# Editing a nanobody against a HicB-like antitoxin

The target was a bacterial HicB-like antitoxin domain-containing protein, possibly a single domain of it, and the binder was a 122-residue nanobody. All structures and binding effects here are computed estimates that experiments would have to confirm.

Target sequence: MKKGLNKLSYTVVFAAAEEGGYTATVPALPGCISEGDTFEQAKKNIAEAIGLYLEVTKPKDRASGLADFVIAPVSVSA

Starting design: QVQLQESGGGSVQAGGSLKLSCAASGRPISLFVVGWFRQAPGQDREFVATIRRDGGTDYADSVKGRFTISRDNAKNTGYLQMNSLKPEDTAVYYCAAGVGNGSDEEDYYLYWGQGTQVTVSS

Folding the sequences together gives this model.
Amino acid sequence: MKKGLNKLSYTVVFAAAEEGGYTATVPALPGCISEGDTFEQAKKNIAEAIGLYLEVTKPKDRASGLADFVIAPVSVSA
Amino acid sequence: QVQLQESGGGSVQAGGSLKLSCAASGRPISLFVVGWFRQAPGQDREFVATIRRDGGTDYADSVKGRFTISRDNAKNTGYLQMNSLKPEDTAVYYCAAGVGNGSDEEDYYLYWGQGTQVTVSS
Repeated sequence: MKKGLNKLSYTVVFAAAEEGGYTATVPALPGCISEGDTFEQAKKNIAEAIGLYLEVTKPKDRASGLADFVIAPVSVSA
Repeated sequence: QVQLQESGGGSVQAGGSLKLSCAASGRPISLFVVGWFRQAPGQDREFVATIRRDGGTDYADSVKGRFTISRDNAKNTGYLQMNSLKPEDTAVYYCAAGVGNGSDEEDYYLYWGQGTQVTVSS
């Protein structure tokens, strides 16, 4: 049973690694990077990394003025 | 915010041993993955070893069996024991700390020390 929990959400970018698995980065949290052999493991690992990042940094050490991100495709003619 | 300071470098004859220390301050070292990197003159900085929060370790192939990474959470200090040293181990050694699950890539480490020189003579 969960007790009074504040839930934070961060956009995470998962990139497939050449050797397999995924690298996970967090645009709002510079230097918050992790990886996993599977997508689910990478997702679990970056969640742990985000938690630690927020504990060891101060809000001013994070991407200033970029509280939310939008990641969207942009079509171009090439 | 954590600060890292390496120590224990110096000059040693080939076949000798050195133990590097990485003293952490500001935050418990146990919160981080700890890595060691090294840079020889004229070369890119290269991965040496990492120890994850759960105690798992990885090493560069060039140092496996000769180097041992460890930490002592009570002393807030990481260590790199270097045995059977070779002239090609000569470099500045850097301690690093990250919030991820450990990697041989520099970009995964958030905090870095200033480095300590290791020189191995023939």

Residues are numbered sequentially along each chain, without an antibody numbering scheme.

The starting design lay across a target strand and helix. In the binder's CDR3, Tyr108 covered the target's strand residues Ile33, Ser34 and Glu35 and hydrogen-bonded to Thr23, while Asn101 hydrogen-bonded to Ser34 and the Glu35 backbone. The binder's Val99 sat against the target's Cys32, Leu52 and Tyr53, and its Leu110 against Gly31 and Tyr53. From CDR1, Leu31 and Phe32 met the target helix at Leu52 and Val56 respectively, and Arg27 formed a salt bridge with Glu55. The framework's Gln1 made a backbone hydrogen bond with the target's Val56.

## Trial 1: D107R, Y108F

The D107R/Y108F variant, modelled with the target, was seemingly a stronger binder than the start. Arg107 lay against the target's Ile33, which the shorter aspartate had only grazed. Phe108 gave up the hydrogen bond to the target's Thr23 but still covered Ile33 through Glu35. Arginine's long aliphatic stem may suit an isoleucine neighbour, though the edits were not tested separately. This became the working design.

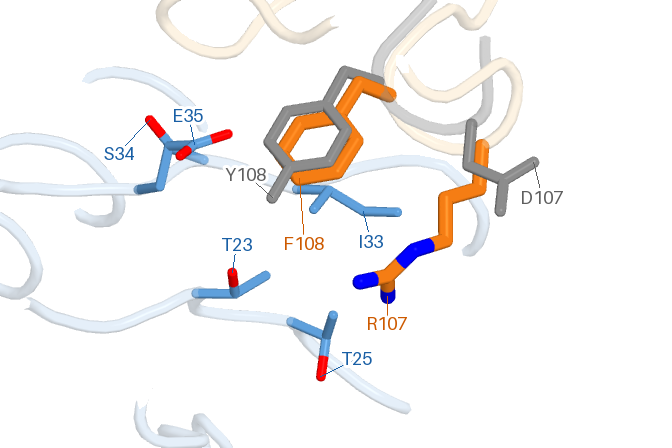
Y108F and D107R near the target's Thr23, Ile33 and Glu35, with old side chains gray, new ones orange and target residues blue. Here and below, any dashes link polar atoms that lie close in one sampled model; the discussion ignores those that don't recur across predictions.

## Trial 2: F32M, G102Y, R107K, F108Y

The complex with the F32M/G102Y/R107K/F108Y variant was predicted to be far less tight than the working design's. The edits altered contacts with the target's Val56 and strand, and put a ring where Gly102 had skimmed Glu35. No reliable placement emerged, so there were no new contacts to interpret.

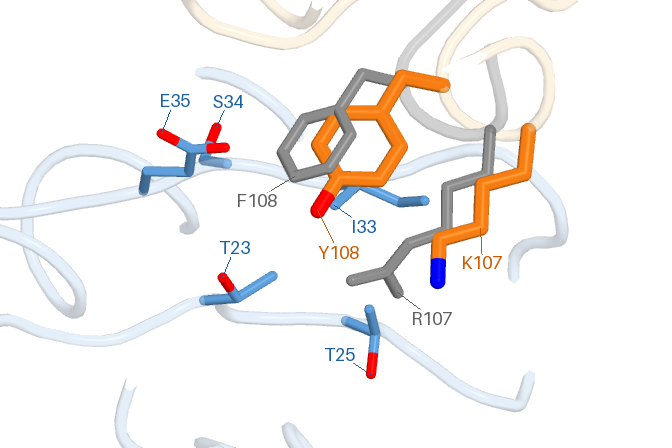
F108Y and R107K beside the target's Thr23, Ile33 and Glu35.

## Trial 3: G102K, F108I, L110S, Y111N

Predicted binding after G102K, F108I, L110S and Y111N was much worse than the working design's. Phe108 had covered the target strand, Leu110 had met Tyr53, and Tyr111 had hydrogen-bonded to the Val56 backbone. Shrinking all three plausibly removed too much surface, but the variant could not be positioned with confidence.

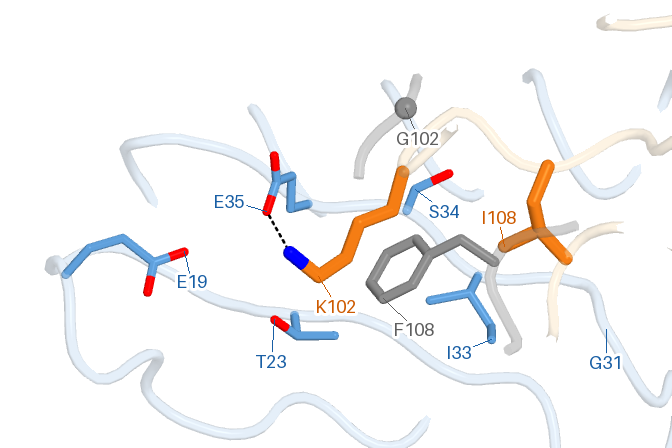
F108I and G102K with the target's Ile33, Ser34 and Glu35.

## Trial 4: S103K, R107L, L110T, Y111V

The S103K/R107L/L110T/Y111V variant looked a far weaker binder in the model. Ser103 had been marginal, but the other edited residues had engaged the target's Ile33, Tyr53 and Val56. The binder's position was again uncertain, leaving the cause unresolved.

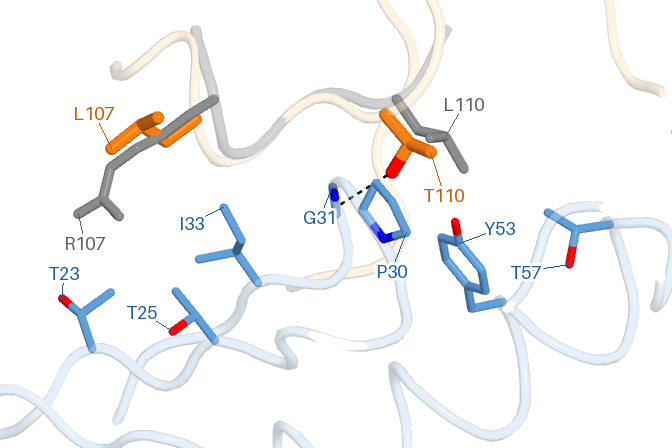
L110T and R107L near the target's Gly31, Ile33 and Tyr53.

## Trial 5: R107K, Y111M

The R107K/Y111M complex was predicted to hold less tightly than the working design's. Lys107 still reached the target's Ile33, but Met111 had no lasting contact to replace tyrosine's hydrogen bond to Val56. The binder's Gln1 and Arg27 also let go of Val56, although its Phe32 gained Leu52. A looser hold on Val56 was a plausible explanation.

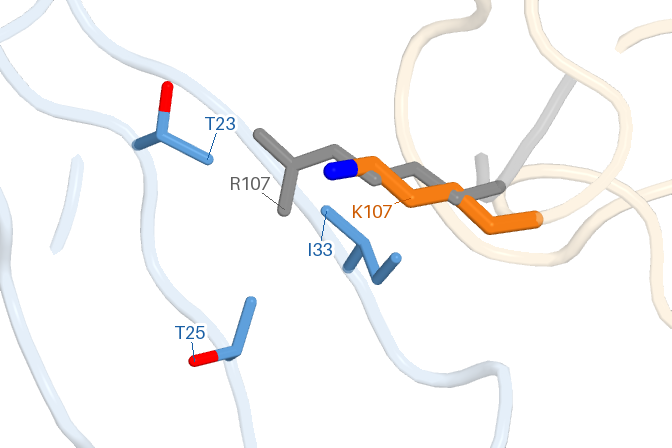
R107K with the target's Thr23, Thr25 and Ile33.

## Trial 6: R27M, F108Q

After R27M and F108Q, computed binding was worse than the working design's. Met27 kept none of arginine's contacts with the target's Glu55 and Val56, and Gln108 reached only Ile33 where the ring had spanned the strand. Hydrogen bonds from the binder's Gln1 and Asn101 were also lost. New contacts from its Arg53 to Leu52 and Ser103 to Glu35 apparently did not compensate.

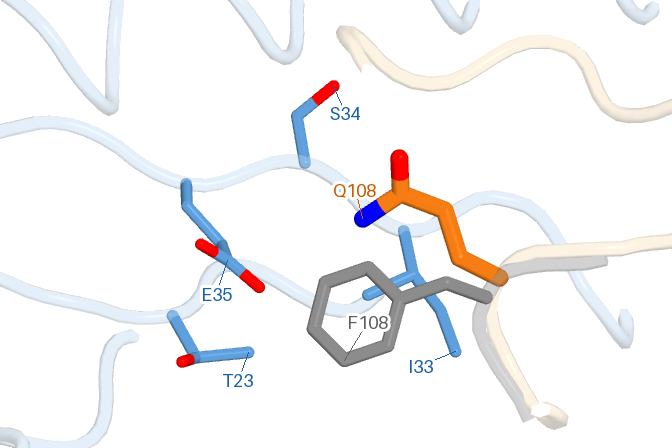
F108Q against the target's Ile33, Ser34 and Glu35.

## Trial 7: R53N, V99T

Modelled with the target, the R53N/V99T variant appeared a much weaker binder, with no dependable pose. Arg53, in CDR2, had only brushed the helix, whereas Val99 had nestled among the target's Cys32, Leu52 and Tyr53. Threonine has valine's shape but would bring a hydroxyl into that largely nonpolar patch, making it the likelier, though unproven, cause.

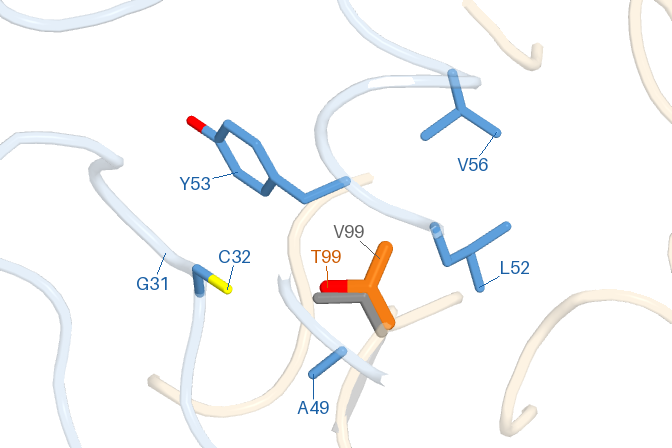
V99T among the target's Cys32, Leu52 and Tyr53.

## Trial 8: N101S, Y111F

The N101S/Y111F complex was predicted to be tighter than the working design's. The smaller Ser101 still hydrogen-bonded to the target's Ser34 and the Glu35 backbone, and added a backbone bond to Ser34. Phe111 traded tyrosine's hydrogen bond for nonpolar contact with the target's Val56, and the binder's Phe32 gained Leu52. Either edit could have helped, and both entered the working design.

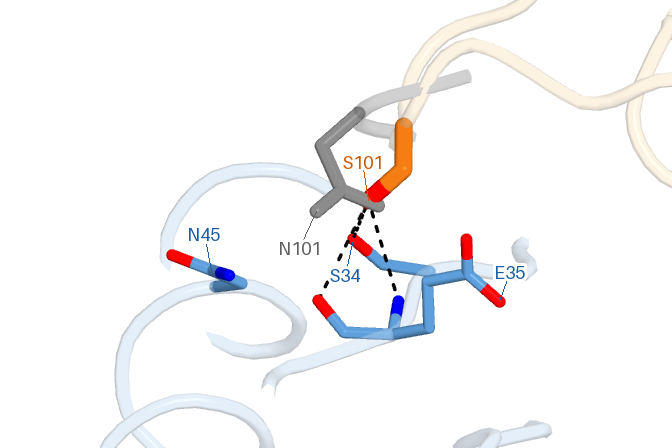
N101S beside the target's Ser34, Glu35 and Asn45.

## Trial 9: S101N, R107E

Modelled binding after S101N and R107E was poorer than the new working design's. Asn101 retained serine's hydrogen bonds and Glu107 still lay against the target's Ile33, so lost contacts did not explain it. A negative charge near the target's acidic Glu35 may have been unfavorable, but that remained conjecture.

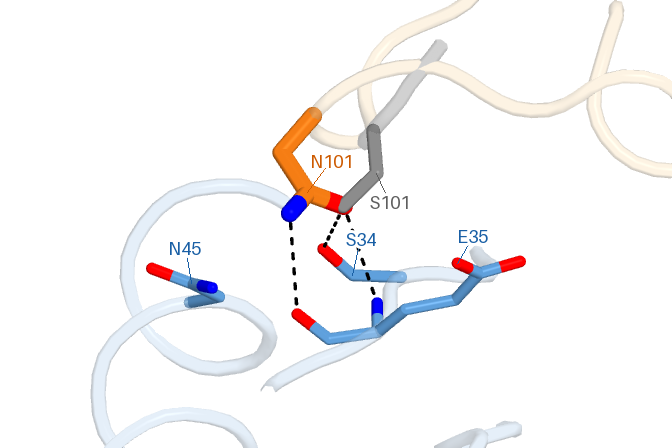
S101N with the target's Ser34, Glu35 and Asn45.

## Trial 10: R27H, L31D, S101T, G102A

The R27H/L31D/S101T/G102A variant was seemingly a stronger binder in the modelled complex. His27 gave up the salt bridge to the target's Glu55 and rested against Leu52 and Val56, while the framework's Val2 also reached Val56. Asp31 touched Leu52, as leucine had. Thr101 lost the hydrogen bonds to the target's Ser34, kept the one to the Glu35 backbone, and fitted against Ser34 and Asn45. Ala102 made no consistent contact. Closer packing may have outweighed the lost polar bonds, and all four edits passed into the working design.

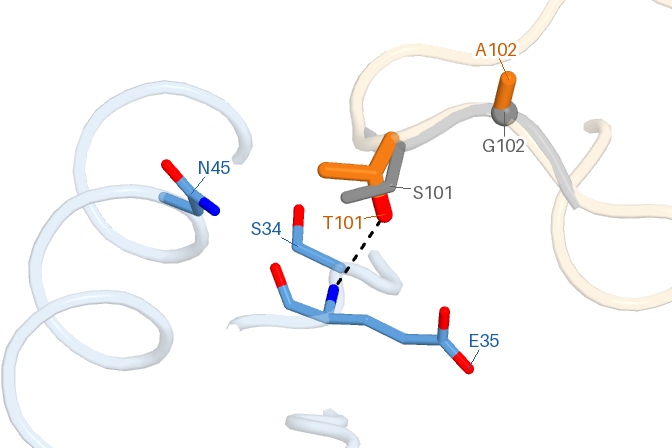
S101T and G102A near the target's Ser34, Glu35 and Asn45.

## Trial 11: G100H, R107L

The G100H/R107L complex was computed to be far less tight than the working design's. Leu107 preserved the contact with the target's Ile33. Where glycine had hardly touched, His100 hydrogen-bonded to the target's Ser34 and Glu48 and pressed against Asn45 and Ala49, while the binder's Thr101 shifted from Asn45 toward Glu35. The extra contacts may have reflected crowding, though the loss of arginine could also have mattered.

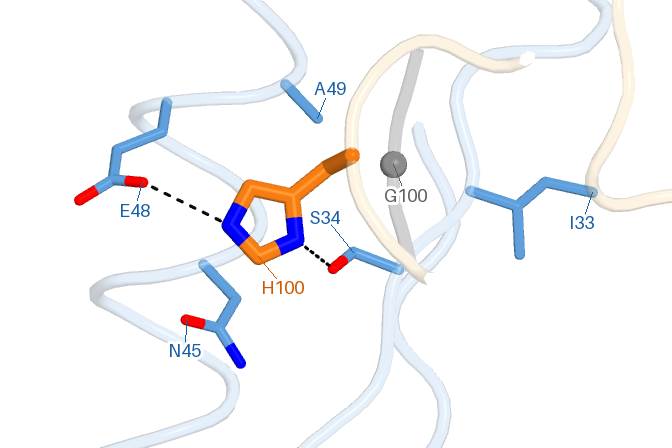
G100H among the target's Ser34, Asn45, Glu48 and Ala49.

## Trial 12: D31Q, G100S, F108N, L110I

Expected binding after D31Q, G100S, F108N and L110I fell far below the working design's. Gln31 kept the target's Leu52, Ser100 gained a hydrogen bond to the Ile33 backbone, and Ile110 met Gly31 as well as Tyr53. Asn108, however, scarcely reached the strand that phenylalanine had covered. That loss may have dominated, along with the binder's Val2 leaving Val56 and His27 leaving Leu52.

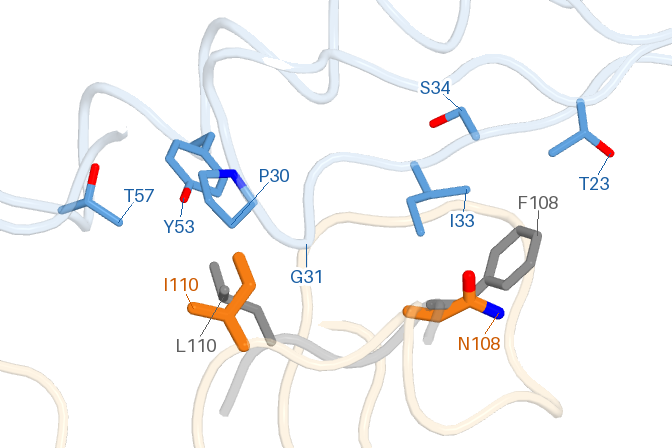
L110I and F108N near the target's Gly31, Ile33 and Tyr53.

## Trial 13: F32I, V99L, T101Y, F108V

The F32I/V99L/T101Y/F108V variant came out as a far weaker predicted binder. The edits removed rings from the target's helix and strand while enlarging the residues facing Cys32 and Asn45. Shape may have mattered as much as hydrophobicity, but no trustworthy arrangement was available to check this.

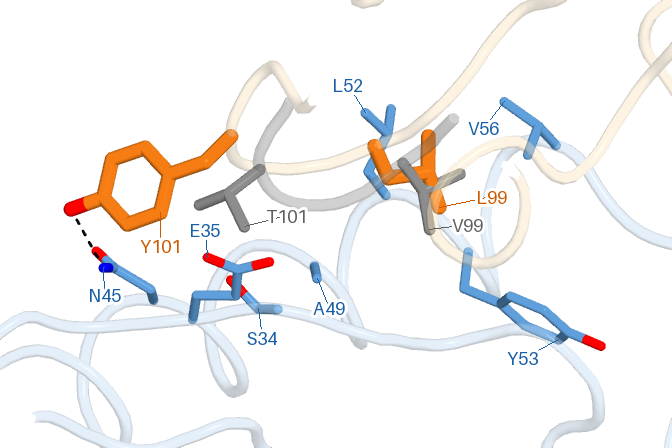
V99L and T101Y with the target's Ser34, Asn45, Leu52 and Tyr53.

## Trial 14: F32I, T101R

The F32I/T101R complex was predicted to be much looser than the working design's. Phe32 had bridged the target's Leu52 and Val56, whereas Ile32 only grazed Leu52. Arg101 made just a backbone hydrogen bond to the target's Ser34, losing threonine's fit against Asn45 and its bond to Glu35. Both the helix and the strand therefore seemed less well held.

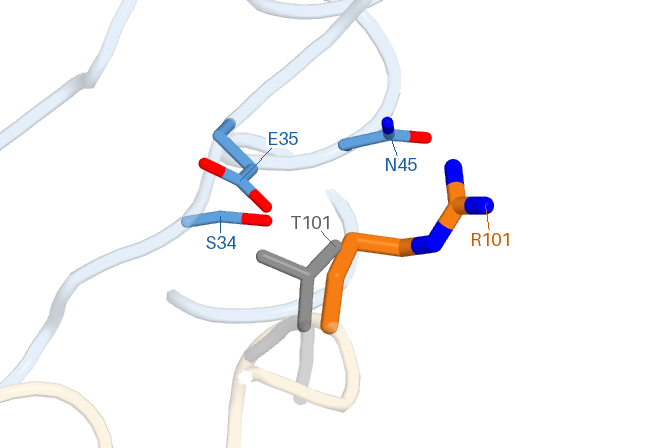
T101R beside the target's Ser34, Glu35 and Asn45.

## Trial 15: F32V, V99W

With F32V and V99W, computed binding was far worse than the working design's, and the model settled on no convincing pose. Valine was probably too short to span the target's Leu52 and Val56, and tryptophan may have been too large for the patch at Cys32 and Tyr53.

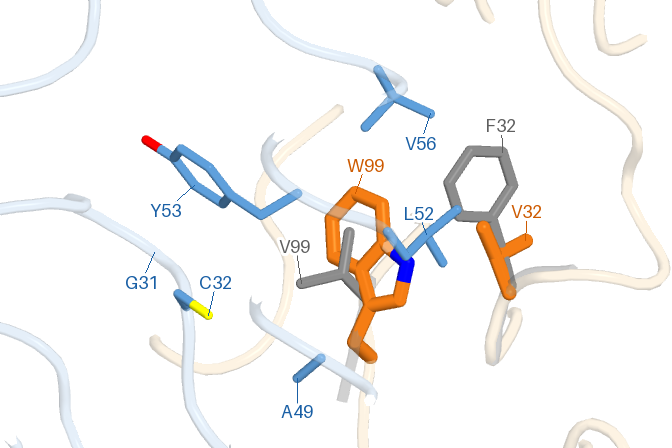
V99W and F32V, laid onto the earlier design's pose, near the target's Cys32, Leu52, Tyr53 and Val56.

## Trial 16: F108W, L110F

In the model, the F108W/L110F variant appeared a much weaker binder. Both larger side chains kept the old contacts, with Trp108 adding the target's Thr23 and Phe110 adding Thr57 and Asp61. The binder's Thr101, however, no longer sat against Ser34 and Asn45, suggesting that the added bulk had displaced another part of CDR3.

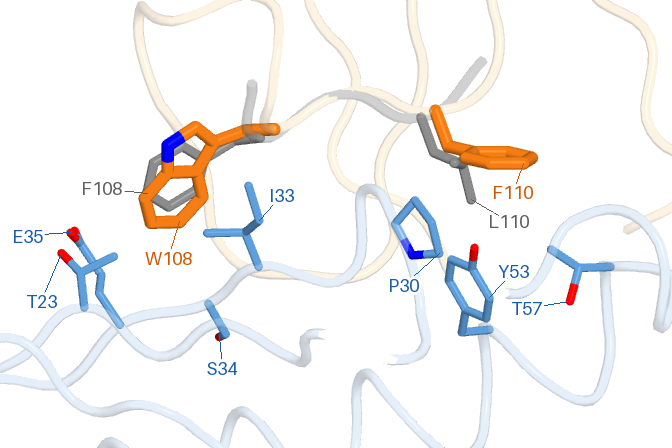
F108W and L110F with the target's Thr23, Ile33, Tyr53 and Thr57.

## Trial 17: R53H, T101Y, R107Q, F108K

The R53H/T101Y/R107Q/F108K complex was expected to be far less tight than the working design's. His53 lost an already faint contact, Tyr101 made only a backbone hydrogen bond to the target's Ser34, and Gln107 drew back from Ile33. Lys108 touched Ile33 and formed a salt bridge with Glu35, which apparently could not offset the reduced packing along the strand.

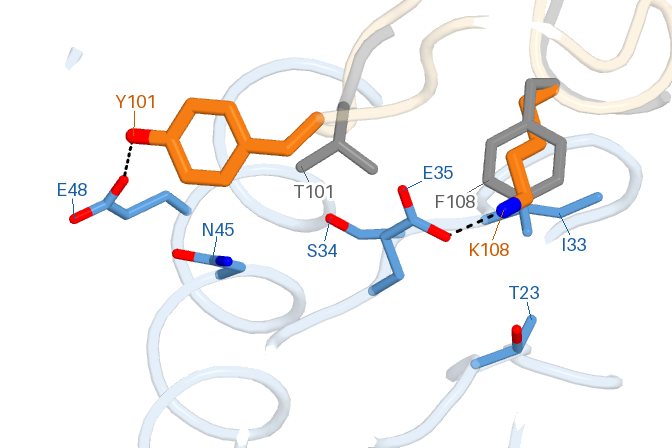
T101Y and F108K near the target's Ile33, Ser34, Glu35 and Asn45.

## Trial 18: H27R, R107D, F108Y, F111Y

Predicted binding after H27R, R107D, F108Y and F111Y, all returns to starting residues, was much worse than the working design's. Arg27 regained the salt bridge to the target's Glu55, and Tyr108 and Tyr111 hydrogen-bonded to Glu35 and the Val56 backbone respectively. Yet position 27 lost Leu52, position 108 lost Ser34, Asp107 only skimmed Ile33, and the binder's Val2 left Val56. Polar bonds seemed a poor exchange for that packing.

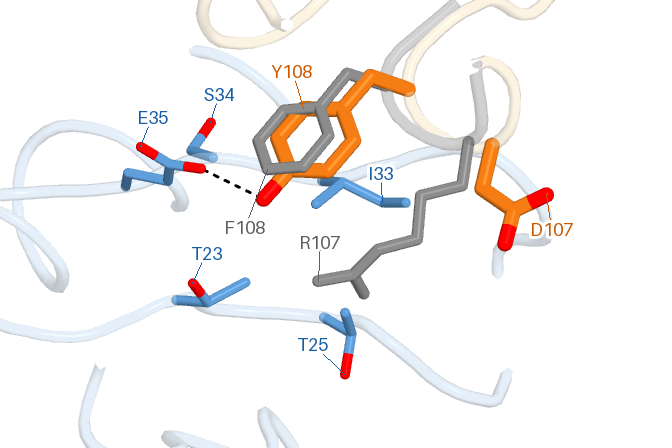
F108Y and R107D beside the target's Ile33, Ser34 and Glu35.

## Trial 19: G100M, L110S

The G100M/L110S variant was seemingly a far weaker binder and could not be modelled in any assured position. Methionine may have crowded the space by the target's Ile33, Ser34 and Ala49, while serine would have removed leucine's nonpolar contact with Tyr53.

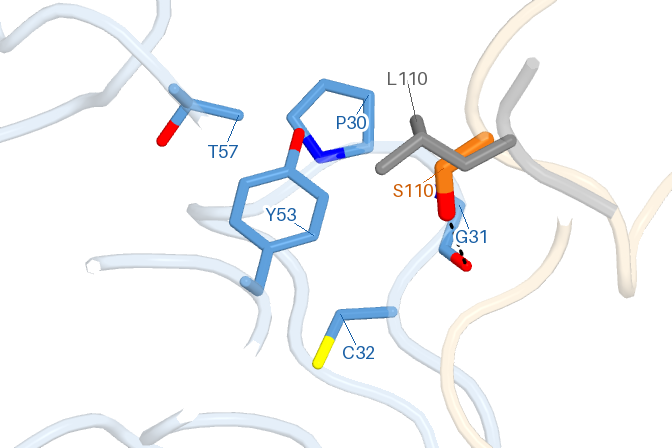
L110S near the target's Gly31, Cys32 and Tyr53.

## The final design and what the target favors

The best design overall came from trial 10 and differed from the start by R27H, L31D, N101T, G102A, D107R, Y108F and Y111F. It was predicted to bind far better than the start, with moderate confidence in the interface.

Final design: QVQLQESGGGSVQAGGSLKLSCAASGHPISDFVVGWFRQAPGQDREFVATIRRDGGTDYADSVKGRFTISRDNAKNTGYLQMNSLKPEDTAVYYCAAGVGTASDEERFYLFWGQGTQVTVSS

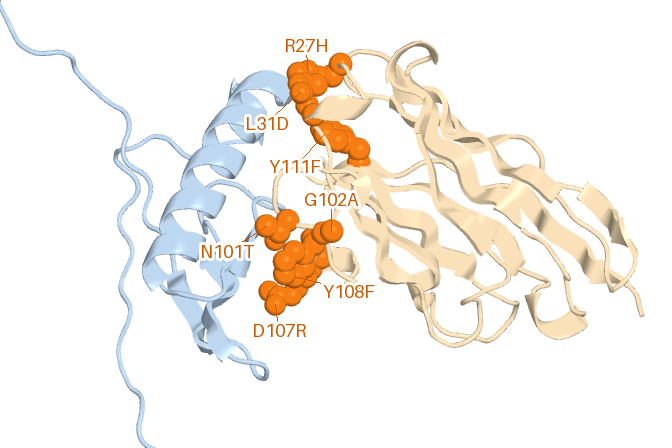
The whole final complex, with the target pale blue, the binder pale orange and side chains that differ from the start as orange spheres.

The predictions favored close, largely nonpolar coverage of both helix and strand, although edits always came in groups, so each positional preference is an inference. On the helix, the target's Leu52 and Val56 were best served by rings at binder positions 27, 32 and 111, namely histidine and two phenylalanines, supported by Val2 and Asp31. Around the target's Tyr53, the predictions favored the medium-sized aliphatic side chains of Val99 and Leu110.

Along the strand, they favored phenylalanine at binder position 108 across Ile33 to Glu35, and arginine at 107 against Ile33. Position 101 suited a small hydroxyl-bearing residue able to bond to the Glu35 backbone, with glycine retained at 100.

The predictions disfavored variants that added bulk at binder positions 99 to 101, removed the rings at 32 or 108, or made 99 or 110 polar. Extra hydrogen bonds and salt bridges generally did not rescue predicted binding when packing was lost.